Client: The site I'm asking about has a phenylalanine in a loop just past a helix, on the addiction module toxin RelE from Streptococcus.

The target sequence: MDYKEQDGLKRYRLEISDTVLKKLADIELYIAENYSKISAKNKVTEIFDALSGLEIFPHGGFSIDERFGVRLDDTWETRGVPLKKDYLALYLIDENNSVVVVTDLFSTKSDYIKALKKD

My starting minibinder, 67 residues long: MMTYEEIMKALEEIKEKYKDDPIIQEYLKVFMKILEDNPDIDPEIKLEMFENFLKDIEKYLEEKAKQ

A model of the two together, with the target as the first chain:
């Protein structure tokens, strides 16, 4: 006992995979074509803002691997976090390097469970 | 199994208890926003997420106490 110094807020570097960036572009295009460009930009901004919470607190999601009986990454447990009601983001936490990698993004209205269970 | 209202009440109690700890306040802000944005989360998933939050708060507090 004896520490005079309190740990500051630990932040993770957020890396967003090309897969997710492409899916976000597809979401934006879909909304822009079917609703409005303003709504599309707002939705994409909301998703990015929600993902940024992982920089501060990535441990609050749930285990994808455990819940669905899969192993999606050879090294790290795949976790999930719901986003803005309609989406589920998949991510990994590399504690050694303080990095969170967002690996996939699904609409909760899609059959994403089927996609997760393909070996 | 805890309801959304019970979980939010517990989170508000933590928020008040640790109101002077800015790190816990930031963790709460992020986690509570996830729950507020996603009210229809499967109850089993919601409970798992809450338990993970509590474990992380406990770990933070244990590490803080060792300093």
């Amino acid at each position: 006992m004896d520490y005079k110094e309190q740990d500051g807020l630990k932040r993770y570097r957020l890396e967003i995979s090309d897969t997710v960036l492409k899916k976000l572009a597809d979401i934006e295009l879909y909304i822009a074509e079917n609703y409005s460009k303003i709504s599309a930009k707002n939705k994409v901004t909301e998703i990015f803002d929600a993902l940024s919470g992982l920089e501060i607190f990535p441990h609050g999601g749930f285990s994808i691997d455990e819940r669905f009986g899969v192993r999606l990454d050879d090294t790290w447990e795949t976790r999930g976090v719901p986003l803005k009601k309609d989406y589920l983001a998949l991510y990994l936490i590399d504690e050694n390097n303080s990095v969170v990698v967002v690996t996939d993004l699904f609409s909760t209205k899609s059959d994403y469970i089927k996609a997760l269970k393909k070996d | 199994m805890m309801t959304y209202e019970e979980i939010m009440k517990a989170l508000e109690e933590i928020k008040e208890k640790y109101k002077d700890d800015p790190i816990i306040q930031e963790y709460l802000k992020v986690f509570m926003k996830i729950l507020e944005d996603n009210p229809d989360i499967d109850p089993e998933i919601k409970l798992e997420m809450f338990e993970n939050f509590l474990k992380d708060i406990e770990k933070y507090l244990e590490e803080k106490a060792k300093q």

Consultant: That is the target's Phe57, which meets side chains from the binder's second and third helices. The site continues past the target's Phe62 and Pro82 to the positively charged Arg67 and Lys84. All structures and outcomes here are computed, and none has been checked by experiment.

Client: Each candidate alters the best design so far, initially my starting binder. What about leucine in place of Tyr27, in the second helix?

Consultant: Predicted affinity decreases. Leucine reaches the same target residues as tyrosine, Leu9, Ile56 and Phe57, so the contacts don't explain it. A broad aromatic ring may suit this hydrophobic patch better.

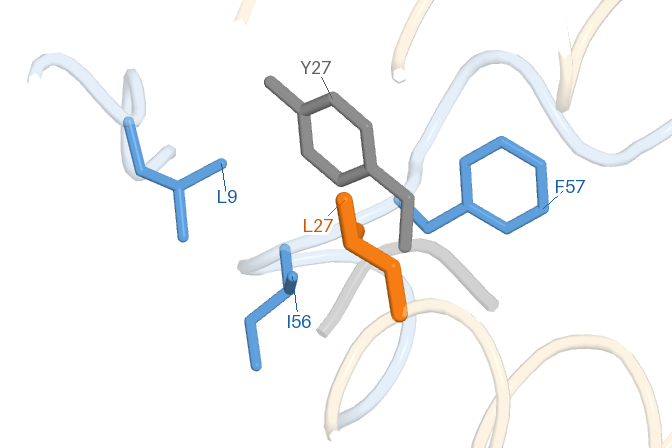
Leucine in place of Tyr27 near the target's Leu9, Ile56 and Phe57, with the old side chain gray, the new one orange and target residues blue. Here and below, any dashes link polar atoms that lie close in one sampled model; the text counts only contacts that most of the models share.

Client: And tryptophan in place of Asp37, at that helix's end?

Consultant: It is predicted to be severely damaging, with no reliable binding pose. Aspartate forms a salt bridge with the target's Lys84 and a backbone hydrogen bond with its Lys85. Losing the charge, adding bulk, or both could be responsible.

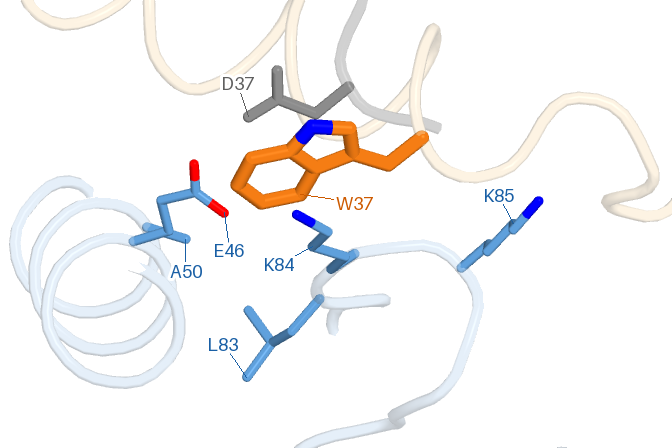
Tryptophan in place of Asp37, with the target's Leu83, Lys84 and Lys85.

Client: What about tryptophan in place of Tyr27?

Consultant: Predicted affinity increases, making this the best design so far. Tryptophan keeps the target's Phe57 but gives up its Leu9 and Ile56. Given the leucine result, a large aromatic face against Phe57 seems to matter more than reaching many neighbors.

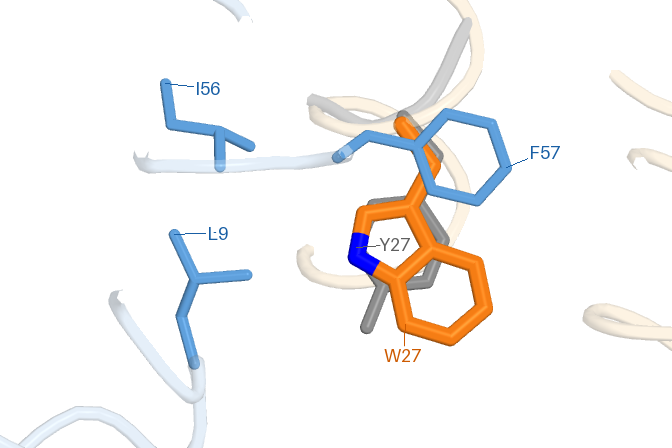
Tryptophan in place of Tyr27, with the target's Leu9, Ile56 and Phe57.

Client: Valine in place of Asp37, with alanine in place of Met49 in the third helix?

Consultant: The pair ranks far worse, and its placement is uncertain. Valine cannot form the salt bridge to the target's Lys84, and alanine lacks methionine's reach across the target's Gly60, Gly61, Phe62 and Pro82. Either loss could be to blame.

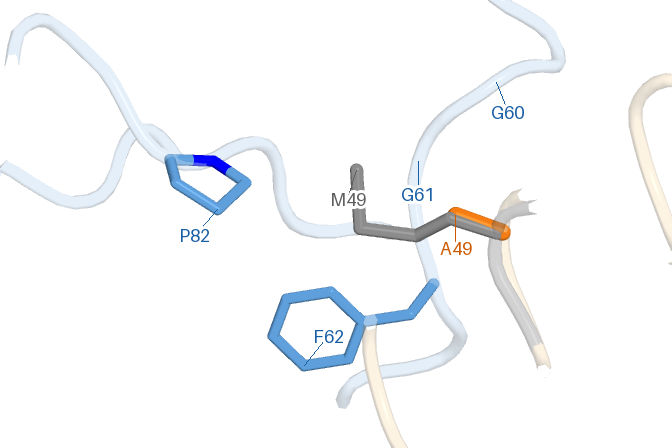
Alanine in place of Met49, laid onto the earlier design's pose, with the target's Gly60, Gly61, Phe62 and Pro82.

Client: Phenylalanine in place of Glu26 in the second helix, and tryptophan in place of Asn38 in the following loop?

Consultant: They are predicted to destabilize the complex greatly, leaving no trustworthy pose. Glu26 rests against the target's Leu9, while Asn38 hydrogen-bonds to the target backbone at Pro82 and Lys85. A bulky ring probably cannot reproduce those bonds, though neither substitution is isolated.

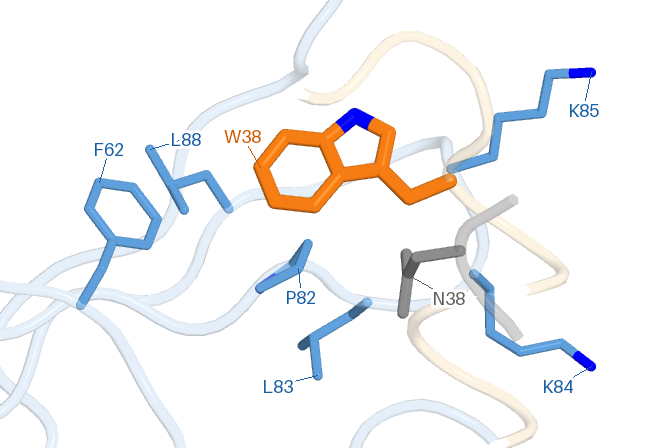
Tryptophan in place of Asn38, with the target's Pro82, Leu83, Lys84 and Lys85.

Client: Glutamate in place of Pro22, early in the second helix?

Consultant: It is predicted to be tolerated, with no real gain. Neither residue contacts the target consistently, which probably explains the indifference. Pro22 stays.

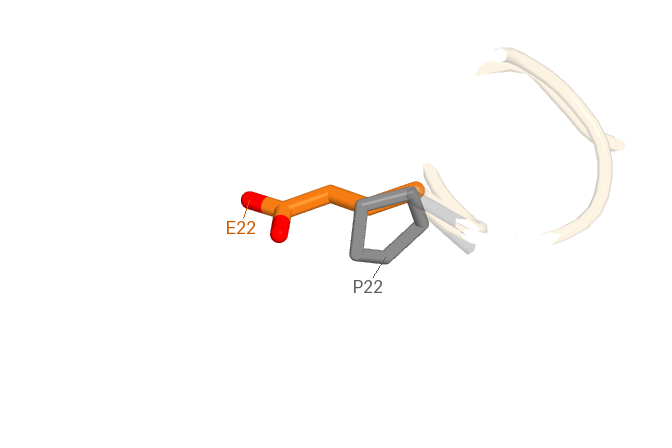
Glutamate in place of Pro22, with no target residue close enough to draw.

Client: Serine in place of Glu48, in the third helix?

Consultant: That ranks worse. Glutamate lies against the target's Phe62, hydrogen-bonds to its Ser63 backbone and forms a salt bridge with its Arg67. Serine only grazes Phe62. The binder's Asp42 now pairs with Arg67, apparently without making up the loss.

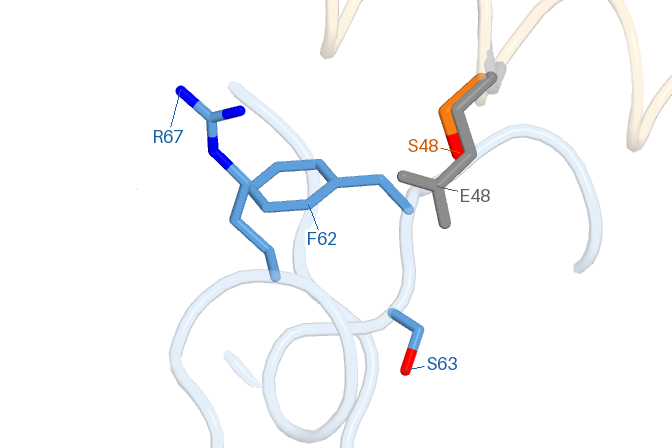
Serine in place of Glu48, with the target's Phe62, Ser63 and Arg67.

Client: Aspartate in place of Glu44, in the same helix?

Consultant: Predicted affinity is essentially unchanged, so Glu44 stays. The shorter acid keeps a backbone hydrogen bond with the target's Arg67 but loses the salt bridge, suggesting that this bridge contributes little.

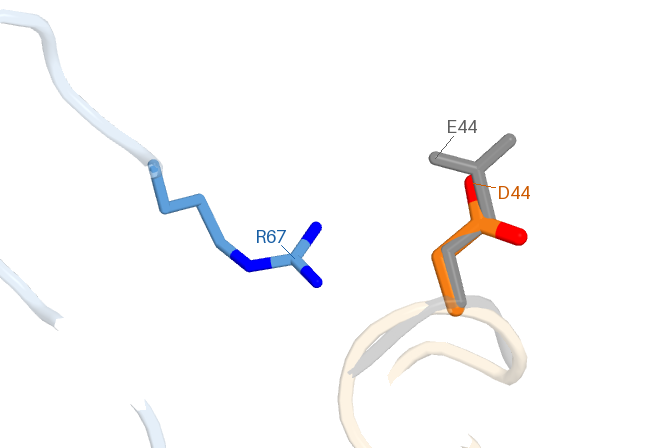
Aspartate in place of Glu44, with the target's Arg67.

Client: Lysine in place of Glu26, together with glycine in place of Glu48?

Consultant: Predicted affinity decreases sharply. Lysine still touches the target's Leu9 and gains a salt bridge to its Asp7, but sits near its like-charged Arg11. Glycine loses all of Glu48's steady contacts and may loosen the helix. The serine result makes position 48 a suspect, but lysine could contribute too.

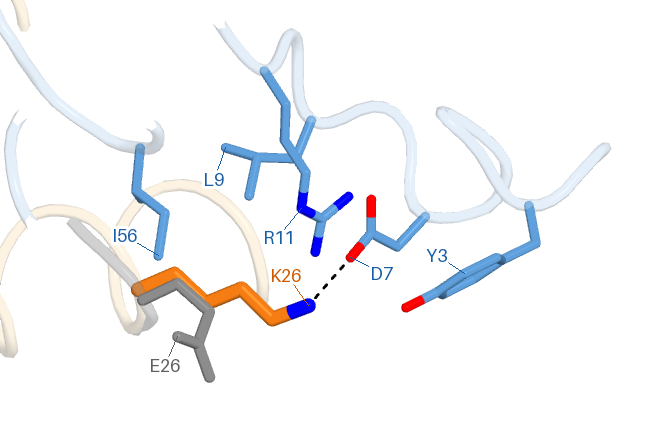
Lysine in place of Glu26, with the target's Asp7, Leu9 and Arg11.

Client: Asparagine in place of Asp40 and phenylalanine in place of Ile41, both in the loop?

Consultant: Together they are predicted to stabilize the complex, and both carry forward. Asp40 only brushes the target's Lys85, and asparagine has no steady contact. Isoleucine touches the target's Pro82, whereas phenylalanine spans Pro82 and Phe62, and the binder's Ile34 now reaches Pro82 too. That hydrophobic packing plausibly outweighs Glu48's lost contacts with the target's Phe62 and Ser63, though the credit belongs to the pair.

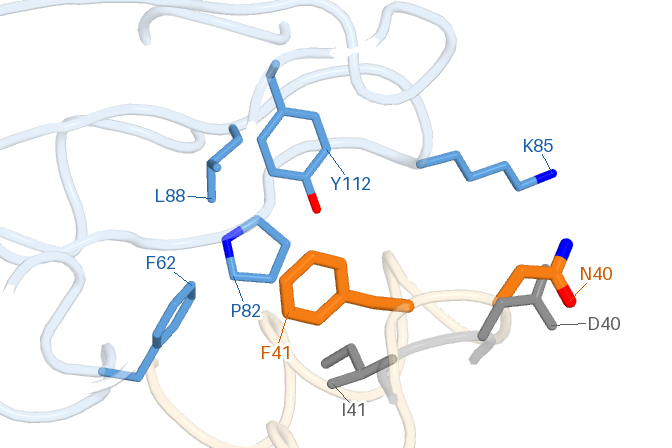
Phenylalanine in place of Ile41 and asparagine in place of Asp40, with the target's Phe62, Pro82 and Lys85.

Client: Phenylalanine in place of Ile45, in the third helix?

Consultant: It is predicted to be damaging. The ring keeps isoleucine's contacts with the target's Phe62 and Arg67 and adds its Phe68, while Glu48 regains its lost contacts. None of that explains the decline; perhaps the larger side chain fits awkwardly.

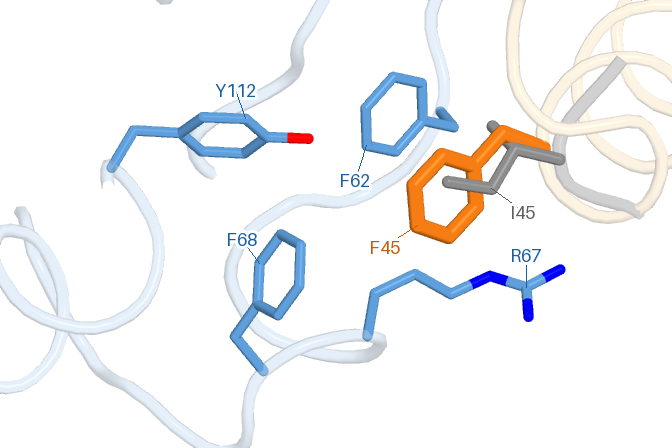
Phenylalanine in place of Ile45, with the target's Phe62, Arg67 and Phe68.

Client: Threonine in place of Ile23, in the second helix?

Consultant: It ranks about the same, so Ile23 remains. Isoleucine sits against the target's Leu9, which threonine scarcely reaches. The binder's Phe31 loses the target's Phe57, while Glu26 gains a salt bridge with the target's Arg11, so the changes may cancel.

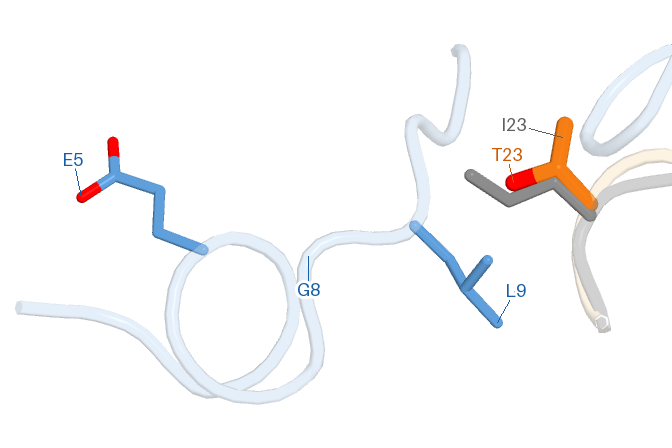
Threonine in place of Ile23, with the target's Gly8 and Leu9.

Client: Arginine in place of Val30 in the second helix, with leucine in place of Phe53 in the third?

Consultant: This candidate ranks far worse. Valine nestles against the target's Gly53, Ile56 and Phe57, while arginine retains only Ile56. Leucine still meets the target's Phe57, as phenylalanine does. A long, charged side chain probably suits this hydrophobic spot poorly, but losing the aromatic ring may also matter.

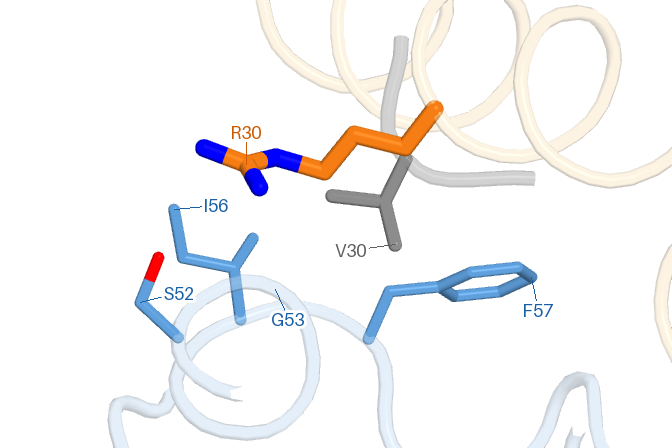
Arginine in place of Val30, with the target's Gly53, Ile56 and Phe57.

Client: Aspartate in place of Glu44, now with Asn40 and Phe41 present?

Consultant: The substitution is predicted to be neutral and is not kept. Both acids make only glancing contact with the target's Arg67, so length seems unimportant here.

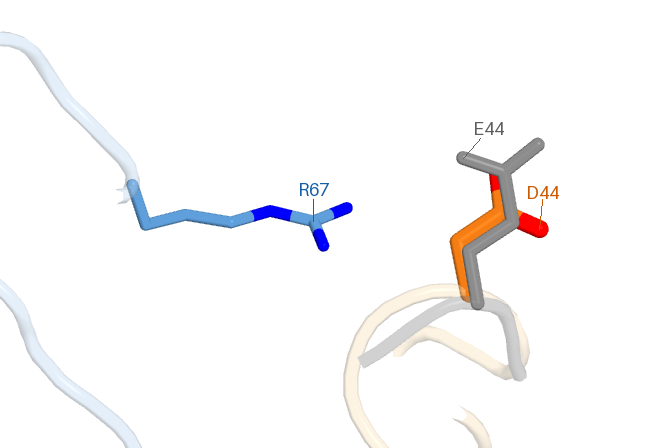
Aspartate in place of Glu44, beside the target's Arg67.

Client: Threonine in place of Val30, with glycine in place of Asp56 in the third helix?

Consultant: Predicted affinity decreases. Threonine keeps the target's Gly53 but loses its Ile56 and Phe57. Glycine hardly reaches Phe57, which aspartate touches, and the binder's Phe31 loses that contact too. Thinner packing around the ring is a likely cause, without singling out either substitution.

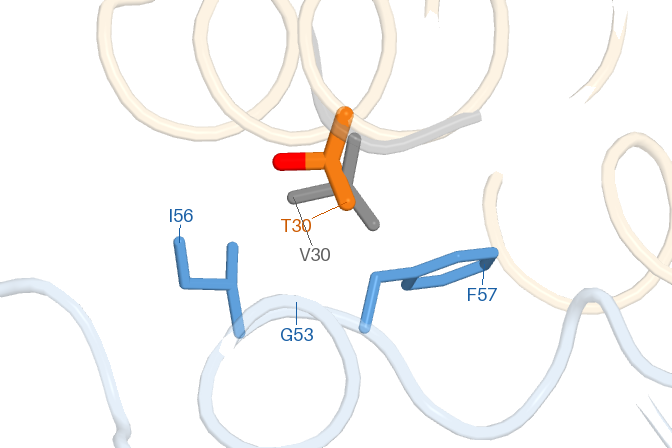
Threonine in place of Val30, with the target's Gly53, Ile56 and Phe57.

Client: Aspartate in place of Phe41, in the loop?

Consultant: It is predicted to destabilize the complex. Aspartate keeps the target's Pro82 but loses its Phe62, and the binder's Ile34, Asp37 and Asn38 also lose contacts, although Glu48 and Met49 gain some. With Asn40 unchanged, this suggests that position 41 prefers a hydrophobic ring to a small acid.

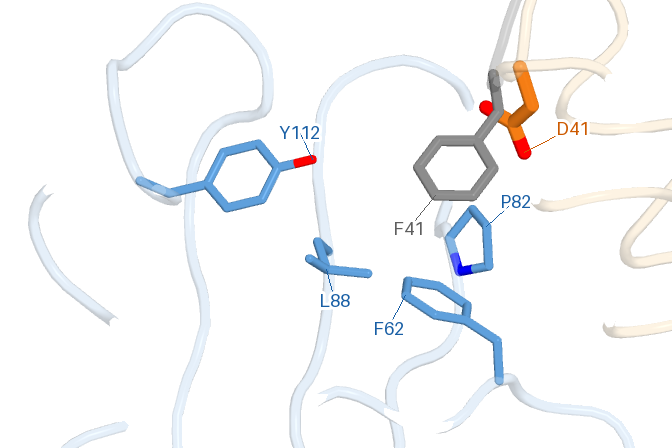
Aspartate in place of Phe41, with the target's Phe62 and Pro82.

Client: Serine in place of Ile34, in the second helix?

Consultant: That ranks worse. Isoleucine covers the target's Val81 and Pro82, while serine makes no lasting contact. It is probably too short and polar for that nonpolar strand surface.

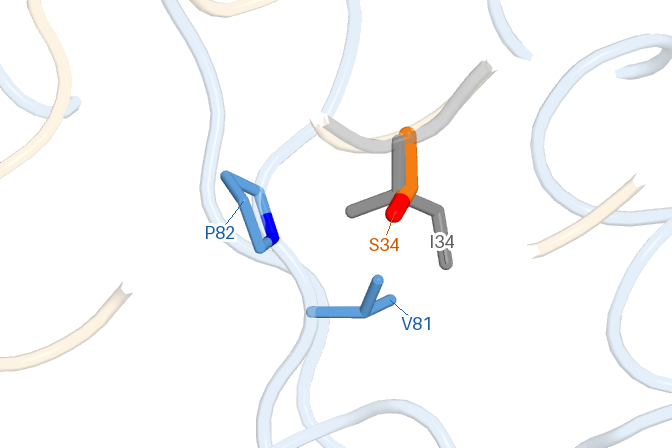
Serine in place of Ile34, with the target's Val81 and Pro82.

Client: Serine in place of Asp56, in the third helix?

Consultant: It is predicted to be advantageous, and is kept. Like aspartate, serine touches the target's Phe57. Meanwhile the binder's Glu48 regains the target's Phe62 and Ser63 backbone, and Met49 regains the target's Gly60. Those contacts also return in a worse candidate, so they are not the whole explanation. A small, uncharged side chain may simply sit more comfortably beside the ring.

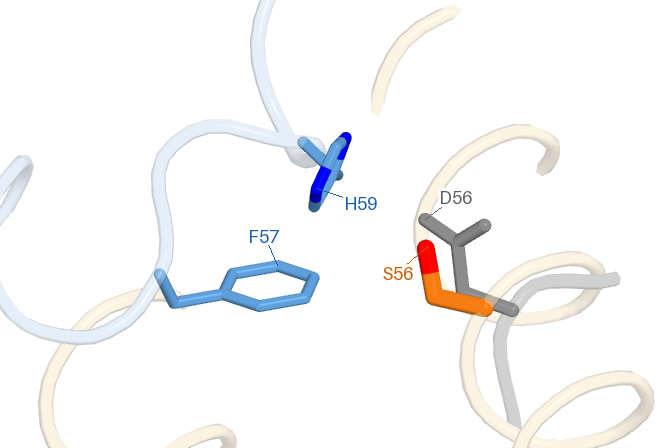
Serine in place of Asp56, with the target's Phe57 and His59.

Client: Which design is best overall?

Consultant: That last candidate, carrying Trp27, Asn40, Phe41 and Ser56. It ranks far better than the start, and its interface is predicted with confidence.

Its sequence: MMTYEEIMKALEEIKEKYKDDPIIQEWLKVFMKILEDNPNFDPEIKLEMFENFLKSIEKYLEEKAKQ

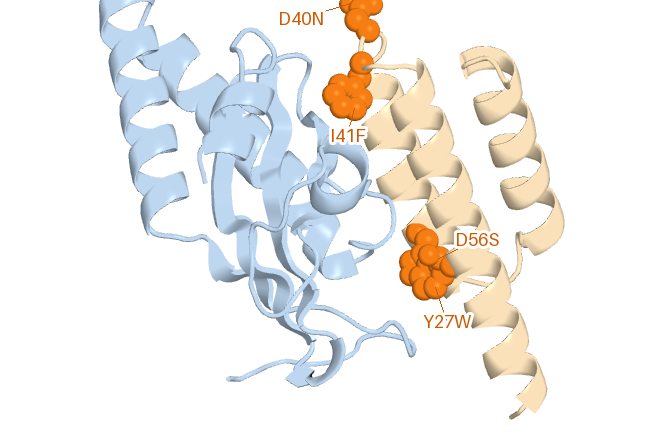
The whole final complex, with the target pale blue, the binder pale orange and side chains that differ from the start as orange spheres.

Client: So what does this target want from a binder?

Consultant: The predictions favor hydrophobic cover on two patches. Around the target's Phe57, they favor a large aromatic at binder position 27 and a small, neutral serine at 56, alongside Val30, Phe31 and Phe53. Over the target's Phe62, Val81 and Pro82, they favor Ile34, Phe41 and Ile45, alongside Met49.

The favored design also keeps its polar anchors: Asp37 paired with the target's Lys84, Asn38 bonded to the neighboring target backbone, and the long acid Glu48 reaching the target's Ser63 and Arg67. The evidence for Val30, Asn38, Met49 and Phe53 comes only from paired substitutions, and Phe31 is never varied. Binder positions 22, 23 and 44 tolerate the changes tried.

The predictions argue against leucine at 27, small polar or charged residues at 34 and 41, bulky rings at 37 and 45, and shortening Glu48. Extra contacts alone do not ensure higher predicted affinity, so choose side chains whose size and chemistry suit the surface they face.